What a RecX site asks of a small helical binder

Met84 is the residue to look at first on this surface. It is a long, flexible, nonpolar side chain on a helix of the target, with Leu80 and Phe81 close by, Arg91 further along, and a loop carrying Gly74, Tyr75 and Asn77 to one side. A second patch, around Gly33, Arg34 and Ala36, completes the site. The target is the regulatory protein RecX from Zymomonas (the sequence may be one domain of it); RecX proteins are best known for modulating the recombinase RecA.

Everything here, structures and outcomes alike, is computed rather than measured: a model builds each complex and judges how favorable its interface looks.

Target sequence: MTETQAVPQNLKNKQPKPLDEILLQQLALYYVGRYATSSKKLSDYLKRKINQSGWIGKKAPNIEAIILHCTNLGYINDPLFAEMKLSALMRRGYGMRRIKASLKIAGIDEKIIASLTEKNELSDSDHFLETAISYAQKRRLGPFYLKDDRDDIKVKRRHFAAMIRAGHSEDVIAKVFKIDIHEAEF

The binder is a 66-residue minibinder that meets this site mainly with its third helix, helped by its first. At the start, its Phe35, Pro36, Val39, Trp40, Gln43, Ile44 and Phe47 line the third helix, and its Leu4 reaches over from the first.

Starting binder: MLTLEELAEAAKTLSLEEFKEVLKKFFAEQGKDNFPFYVWAKQILIFHGKIANQEEFEEFFDEIFS

Round one puts glutamine in place of Leu4, a first-helix residue that rests against the target's Leu80. The modelled interaction is essentially unchanged, so the starting design stays the best design so far. Gln4 now hydrogen-bonds to the target's Asn77 instead, and a polar contact gained probably offsets a nonpolar one lost.

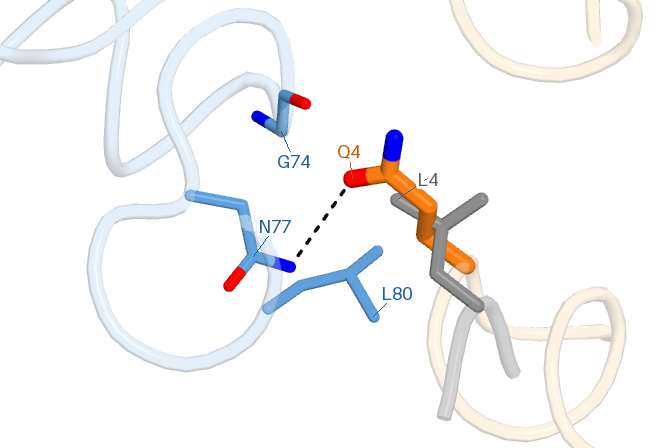
Glutamine in place of Leu4, with the old side chain gray, the new one orange and the target's Gly74, Asn77 and Leu80 blue. These views use one predicted model apiece and draw its polar contacts as dashes; the text follows the consensus of the predictions, so the two can differ.

Round two makes two substitutions on the third helix: tyrosine in place of Trp40 and tyrosine in place of Phe47. Trp40 sits against the target's Ala36, Asn77, Leu80, Phe81 and Met84, and its side chain hydrogen-bonds to the backbone of Gly74 and Tyr75. Phe47 covers Met84, Ser87, Ala88 and Arg91, while its own backbone hydrogen-bonds to Arg91. The pair is strongly disfavored by the calculation, and the starting design is kept. The model finds no placement it trusts, so there are no new contacts to read. Tyrosine is smaller than tryptophan and may fill the space at 40 poorly, but the two changes can't be separated.

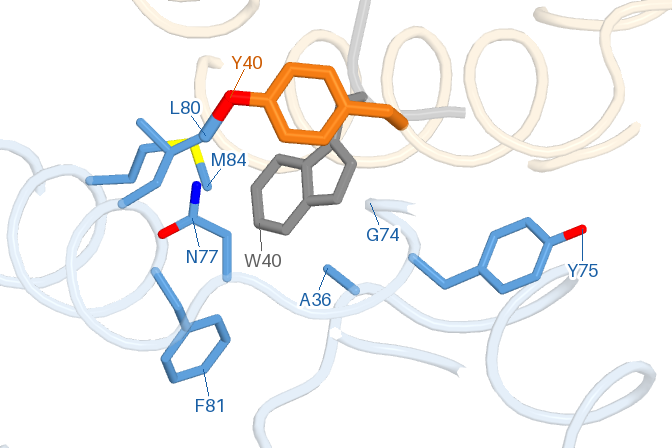
Tyrosine in place of Trp40, with the target's Ala36, Gly74, Tyr75, Asn77, Leu80, Phe81 and Met84.

Round three combines glutamine in place of Glu5, which only grazes the target's Asn77, with alanine in place of Ile44, which lies on Met84. The variant is predicted to bind about as well as before, and the best design so far doesn't change. Gln5 hydrogen-bonds to the target's Glu83, and Ala44 still touches Met84. The new polar contact may make up for the smaller side chain at 44.

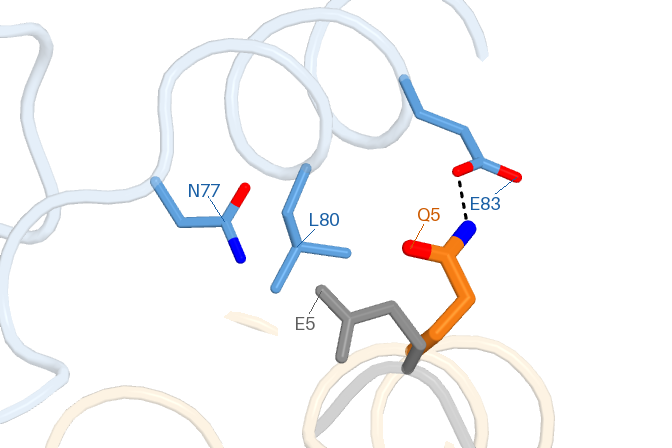
Glutamine in place of Glu5, with the target's Asn77, Leu80 and Glu83.

Round four brings arginine in place of Pro36, which touches the target's Leu73, Gly74 and Tyr75, and leucine in place of Gln43, which touches Ala36. This is expected to hurt, so the starting design remains the reference. The pose is too uncertain to show new contacts. A long, charged arginine is a poor stand-in for a compact, nonpolar proline, though Leu43 may share the blame.

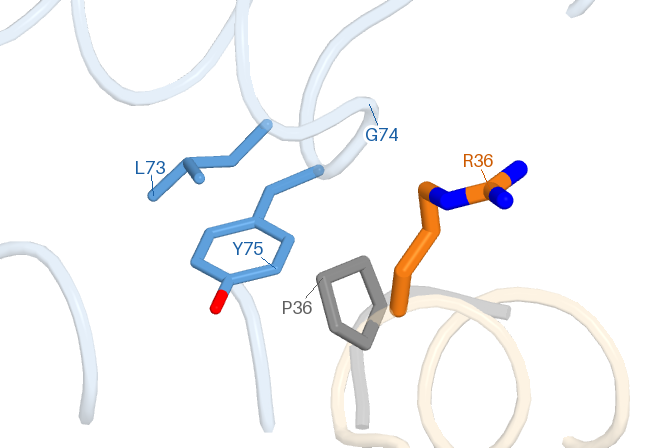
Arginine in place of Pro36, with the target's Leu73, Gly74 and Tyr75.

Round five adds acidic groups: aspartate in place of Lys42, which just brushes the target's Arg34, and glutamate in place of Gln43, which sits on Ala36. The variant is predicted to bind much more weakly and is dropped. Again no reliable pose emerges. Aspartate near Arg34 ought to be attractive on charge alone, so the cost may come from a charged Glu43 beside nonpolar Ala36, but the pair leaves that open.

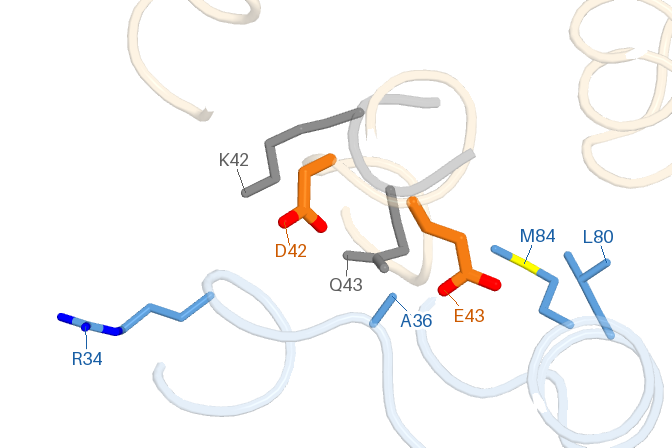
Glutamate in place of Gln43 and aspartate in place of Lys42, laid onto the earlier design's pose, with the target's Arg34, Ala36, Leu80 and Met84.

Round six is a single substitution, alanine in place of Pro36, the residue that meets Leu73, Gly74 and Tyr75 of the target. It is disfavored by the calculation, and the best design so far stands. The model can't place the variant with confidence. Alanine is smaller than proline and likely leaves less surface against the loop.

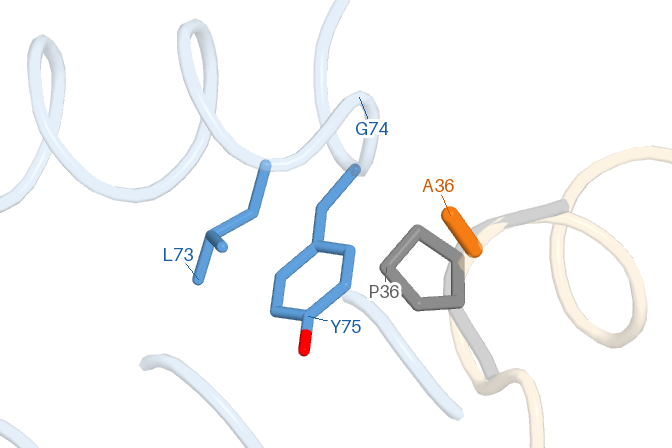
Alanine in place of Pro36, with the target's Leu73, Gly74 and Tyr75.

Round seven returns to the two large aromatics, with histidine in place of Trp40 and tryptophan in place of Phe47. The old Trp40 spans Ala36 to Met84 on the target and holds the loop backbone; the old Phe47 lies over Met84 and its neighbors as far as Arg91. The modelled interaction gets much weaker, and the variant is not carried forward. With no dependable pose, the best guess is that histidine, smaller and more polar, can't replace tryptophan's broad nonpolar face.

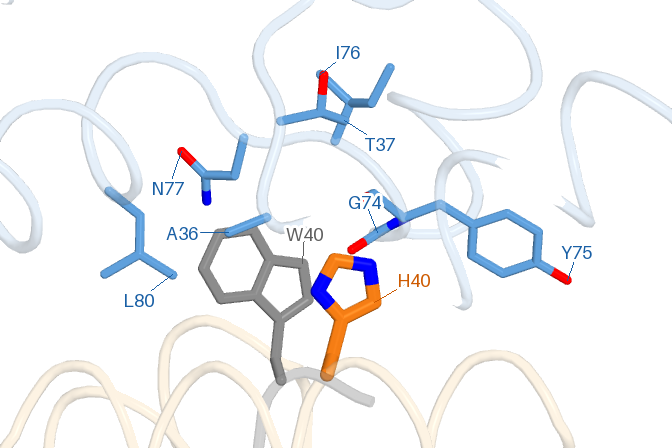
Histidine in place of Trp40, with the target's Ala36, Thr37, Gly74, Tyr75, Ile76, Asn77 and Leu80.

Round eight pairs isoleucine in place of Pro36 with histidine in place of Trp40, so the contacts at stake are Pro36's on Leu73, Gly74 and Tyr75 and Trp40's wide footprint. A large loss is predicted, and the starting design is retained. The contacts can't be read here either. The loss of tryptophan's size is again a plausible cause, unproven because Ile36 came with it.

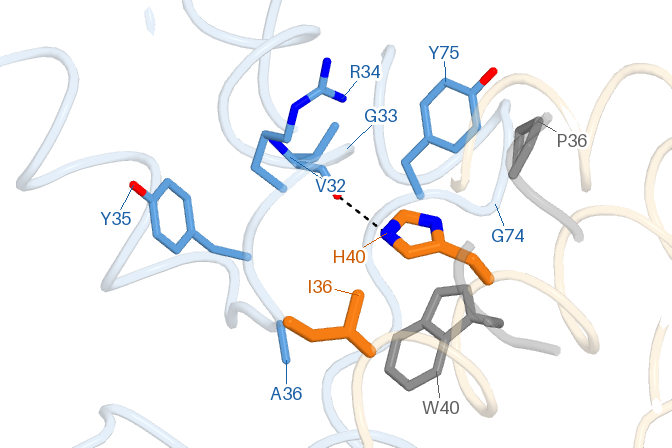
Histidine in place of Trp40 and isoleucine in place of Pro36, with the target's Val32, Gly33, Arg34, Tyr35, Ala36, Gly74 and Tyr75.

Round nine has glutamate in place of Phe35, which lies on the target's Gly33 and Tyr75, and threonine in place of Ile44, which lies on Met84. By the calculation this is strongly disfavored, so nothing changes in the best design so far. The interface isn't resolved confidently. Both substitutions put polar groups where nonpolar ones met the target, and either could be costly.

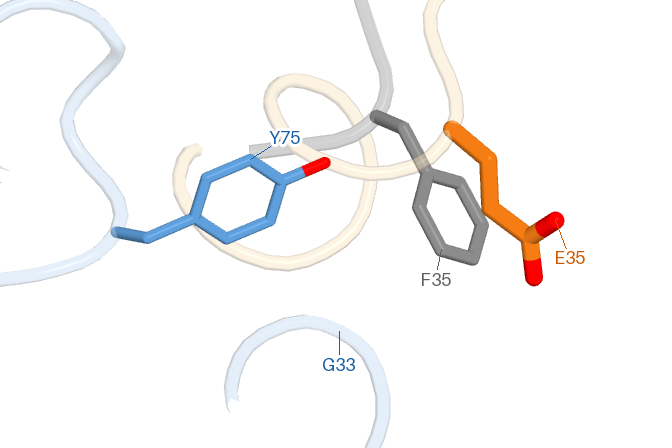
Glutamate in place of Phe35, with the target's Gly33 and Tyr75.

Round ten keeps position 35 nonpolar, with leucine in place of Phe35, and adds isoleucine in place of Pro36. The old pair covers Gly33, Leu73, Gly74 and Tyr75 of the target. The variant is predicted to bind worse, and it is set aside. No clear pose supports a detailed reading. Leucine lacks the flat ring that phenylalanine offers Tyr75, which may matter, as may the loss of proline.

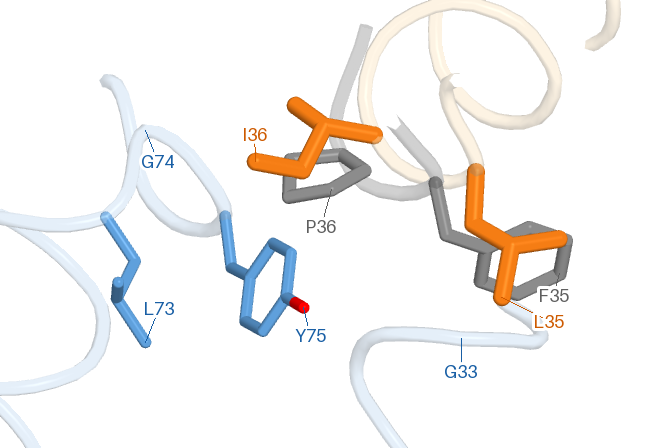
Isoleucine in place of Pro36 and leucine in place of Phe35, with the target's Gly33, Leu73, Gly74 and Tyr75.

Round eleven sets isoleucine in place of Leu4, which rests on the target's Leu80, and tyrosine in place of Ile44, which rests on Met84. It is expected to hurt badly, and the starting design holds its place. The model offers no firm pose. Tyrosine is much bulkier than isoleucine and may not fit beside Met84.

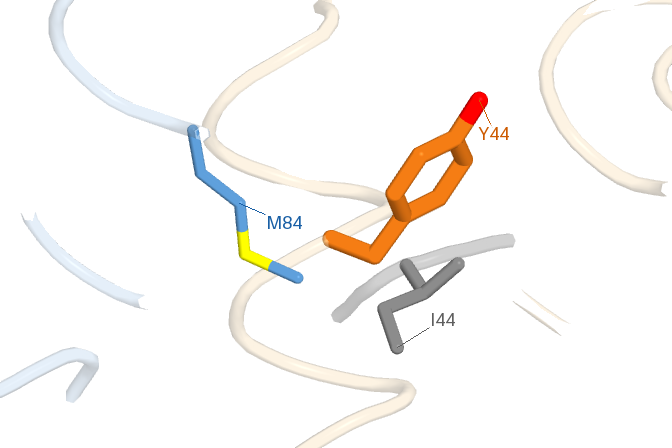
Tyrosine in place of Ile44, with the target's Met84.

Round twelve places glutamate in place of Val39, which touches the target's Gly33 and Ala36, and asparagine in place of Phe47, which covers Met84, Ser87, Ala88 and Arg91. The variant is predicted to bind more tightly and becomes the best design so far. Glu39 now lies against Arg34. Asn47 keeps Met84 and the backbone hydrogen bond to Arg91, and its side chain adds another to Arg91. Pro36 shifts toward Val32 and Gly33, while Trp40 loses its bond to Gly74's backbone. Opposite charges at Arg34 and the added hydrogen bond are both reasonable explanations, but this round can't divide the credit.

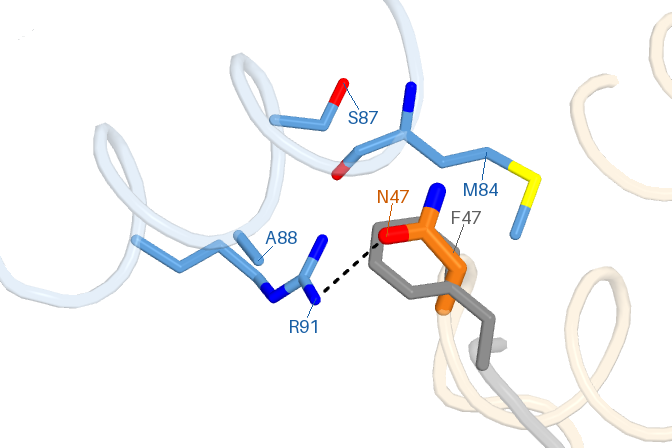
Asparagine in place of Phe47, with the target's Met84, Ser87, Ala88 and Arg91.

Round thirteen, building on that design, tries asparagine in place of Glu5, which now hydrogen-bonds to the target's Asn77. The substitution is favored by the calculation and is carried forward. Asn5 makes the same hydrogen bond, so the contacts don't explain the gain. Removing a negative charge not far from the target's Glu83 is one possibility.

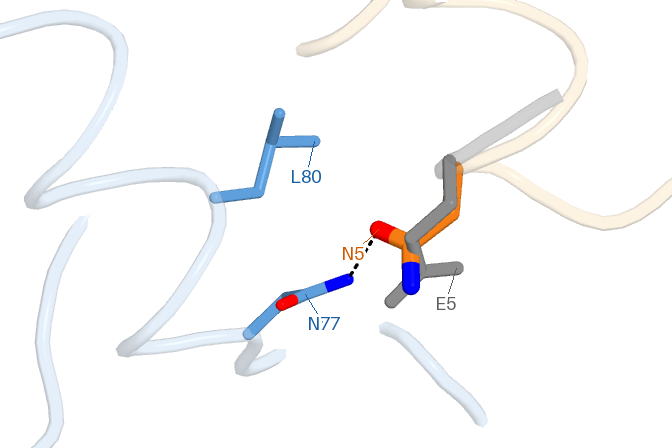
Asparagine in place of Glu5, with the target's Asn77 and Leu80.

Round fourteen tests isoleucine in place of Ala8, a small first-helix residue resting on the target's Leu80. The modelled interaction gets far weaker, and Ala8 stays. No trustworthy pose is left to inspect. Isoleucine is considerably larger, and probably crowds a close contact between helix and target.

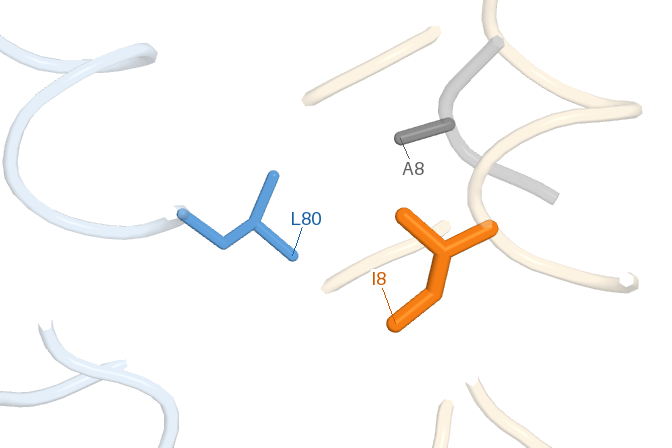
Isoleucine in place of Ala8, with the target's Leu80.

Round fifteen joins phenylalanine in place of Asn34, a loop residue that hydrogen-bonds to the target's Tyr75, with serine in place of Asn47, which touches Met84 and hydrogen-bonds to Arg91 through both backbone and side chain. The result is predicted to bind far more weakly, and it is rejected. Phe34 finds no lasting contact, and Ser47 keeps only Met84. Ile46's backbone picks up a bond to Arg91 and Gln43 reaches Met84, but Phe35 lets go of Gly33 and Pro36 of Val32. Lost hydrogen bonds at both positions are the likely reason.

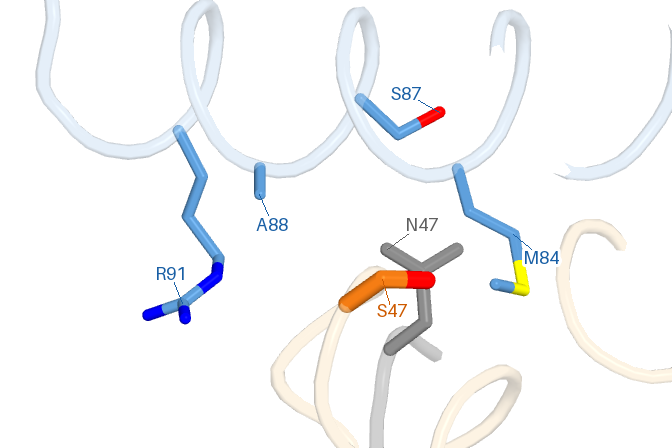
Serine in place of Asn47, with the target's Met84, Ser87, Ala88 and Arg91.

Round sixteen restores valine in place of Glu39, which lies on the target's Arg34, and places methionine in place of Ile44, which lies on Met84. The calculation sees no real difference, so the best design so far is unchanged. Val39 touches Gly33, Arg34 and Tyr35, and Gln43 gains Met84, but Met44 makes only glancing contact with Leu80 and Met84, and Trp40 gives up Asn77. Better contact at 39 may be canceled by poorer contact at 44.

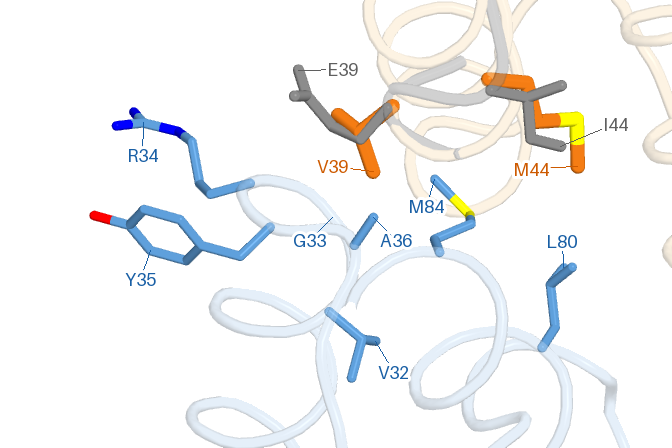
Valine in place of Glu39 and methionine in place of Ile44, with the target's Val32, Gly33, Arg34, Tyr35, Ala36, Leu80 and Met84.

Round seventeen makes the same valine substitution in place of Glu39, now with leucine in place of Ile44; the old residues again touch Arg34 and Met84. This one is predicted to bind better and becomes the best design so far. Val39 behaves as in the previous round, as do Gln43 and Trp40, but Leu44 sits firmly on both Leu80 and Met84. Since the two rounds differ only at 44, leucine is favored over methionine there, probably because its compact branched shape packs better.

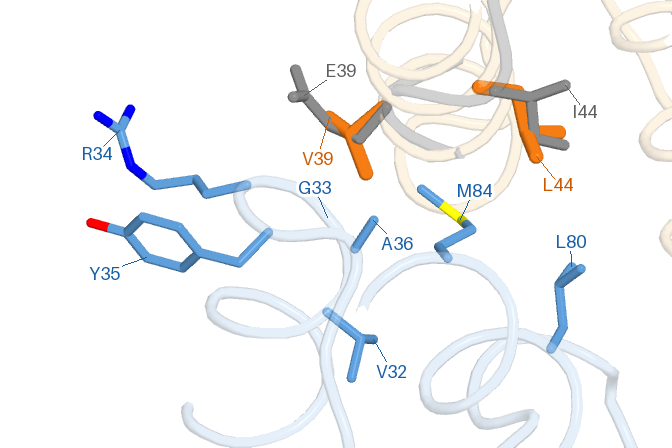
Valine in place of Glu39 and leucine in place of Ile44, with the target's Val32, Gly33, Arg34, Tyr35, Ala36, Leu80 and Met84.

That design is the overall best, and it is predicted to bind far better than the start. It differs at three positions: Asn5, Leu44 and Asn47.

Final binder: MLTLNELAEAAKTLSLEEFKEVLKKFFAEQGKDNFPFYVWAKQLLINHGKIANQEEFEEFFDEIFS

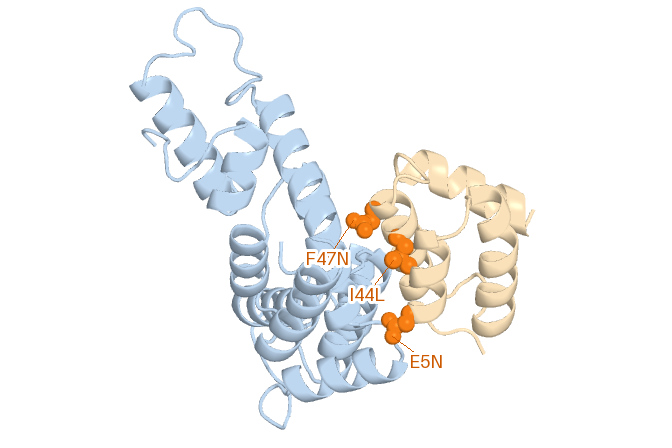
The whole final complex, with the target pale blue, the binder pale orange and the side chains that differ from the start shown as orange spheres.

So what does this target want? The predictions favor a third helix whose nonpolar face covers the groove between the Gly33 patch, the Tyr75 loop and Met84. Trp40 is its center: every variant without it is predicted to be much weaker, though each also carried another change. Pro36 is best kept, since alanine alone hurts and arginine and isoleucine fare no better in company. Position 35 seems to want an aromatic ring, and position 44 a mid-sized nonpolar side chain, with leucine the best choice seen. Position 39 accepts either valine or glutamate, and the valine design with Leu44 comes out ahead.

At the edges, polar groups earn a place. Asn47 can hydrogen-bond to Arg91, Asn5 to Asn77, and Asn34 to Tyr75; of these, only the gain from Asn5 was seen in isolation. Position 4 tolerates glutamine as well as leucine. Ala8 should stay small, because isoleucine there is predicted to be very costly by itself. The things to avoid are bulk at position 8, shrinking Trp40 or Pro36, and, more tentatively, acidic side chains at 35 and 43, which were only tried alongside other changes.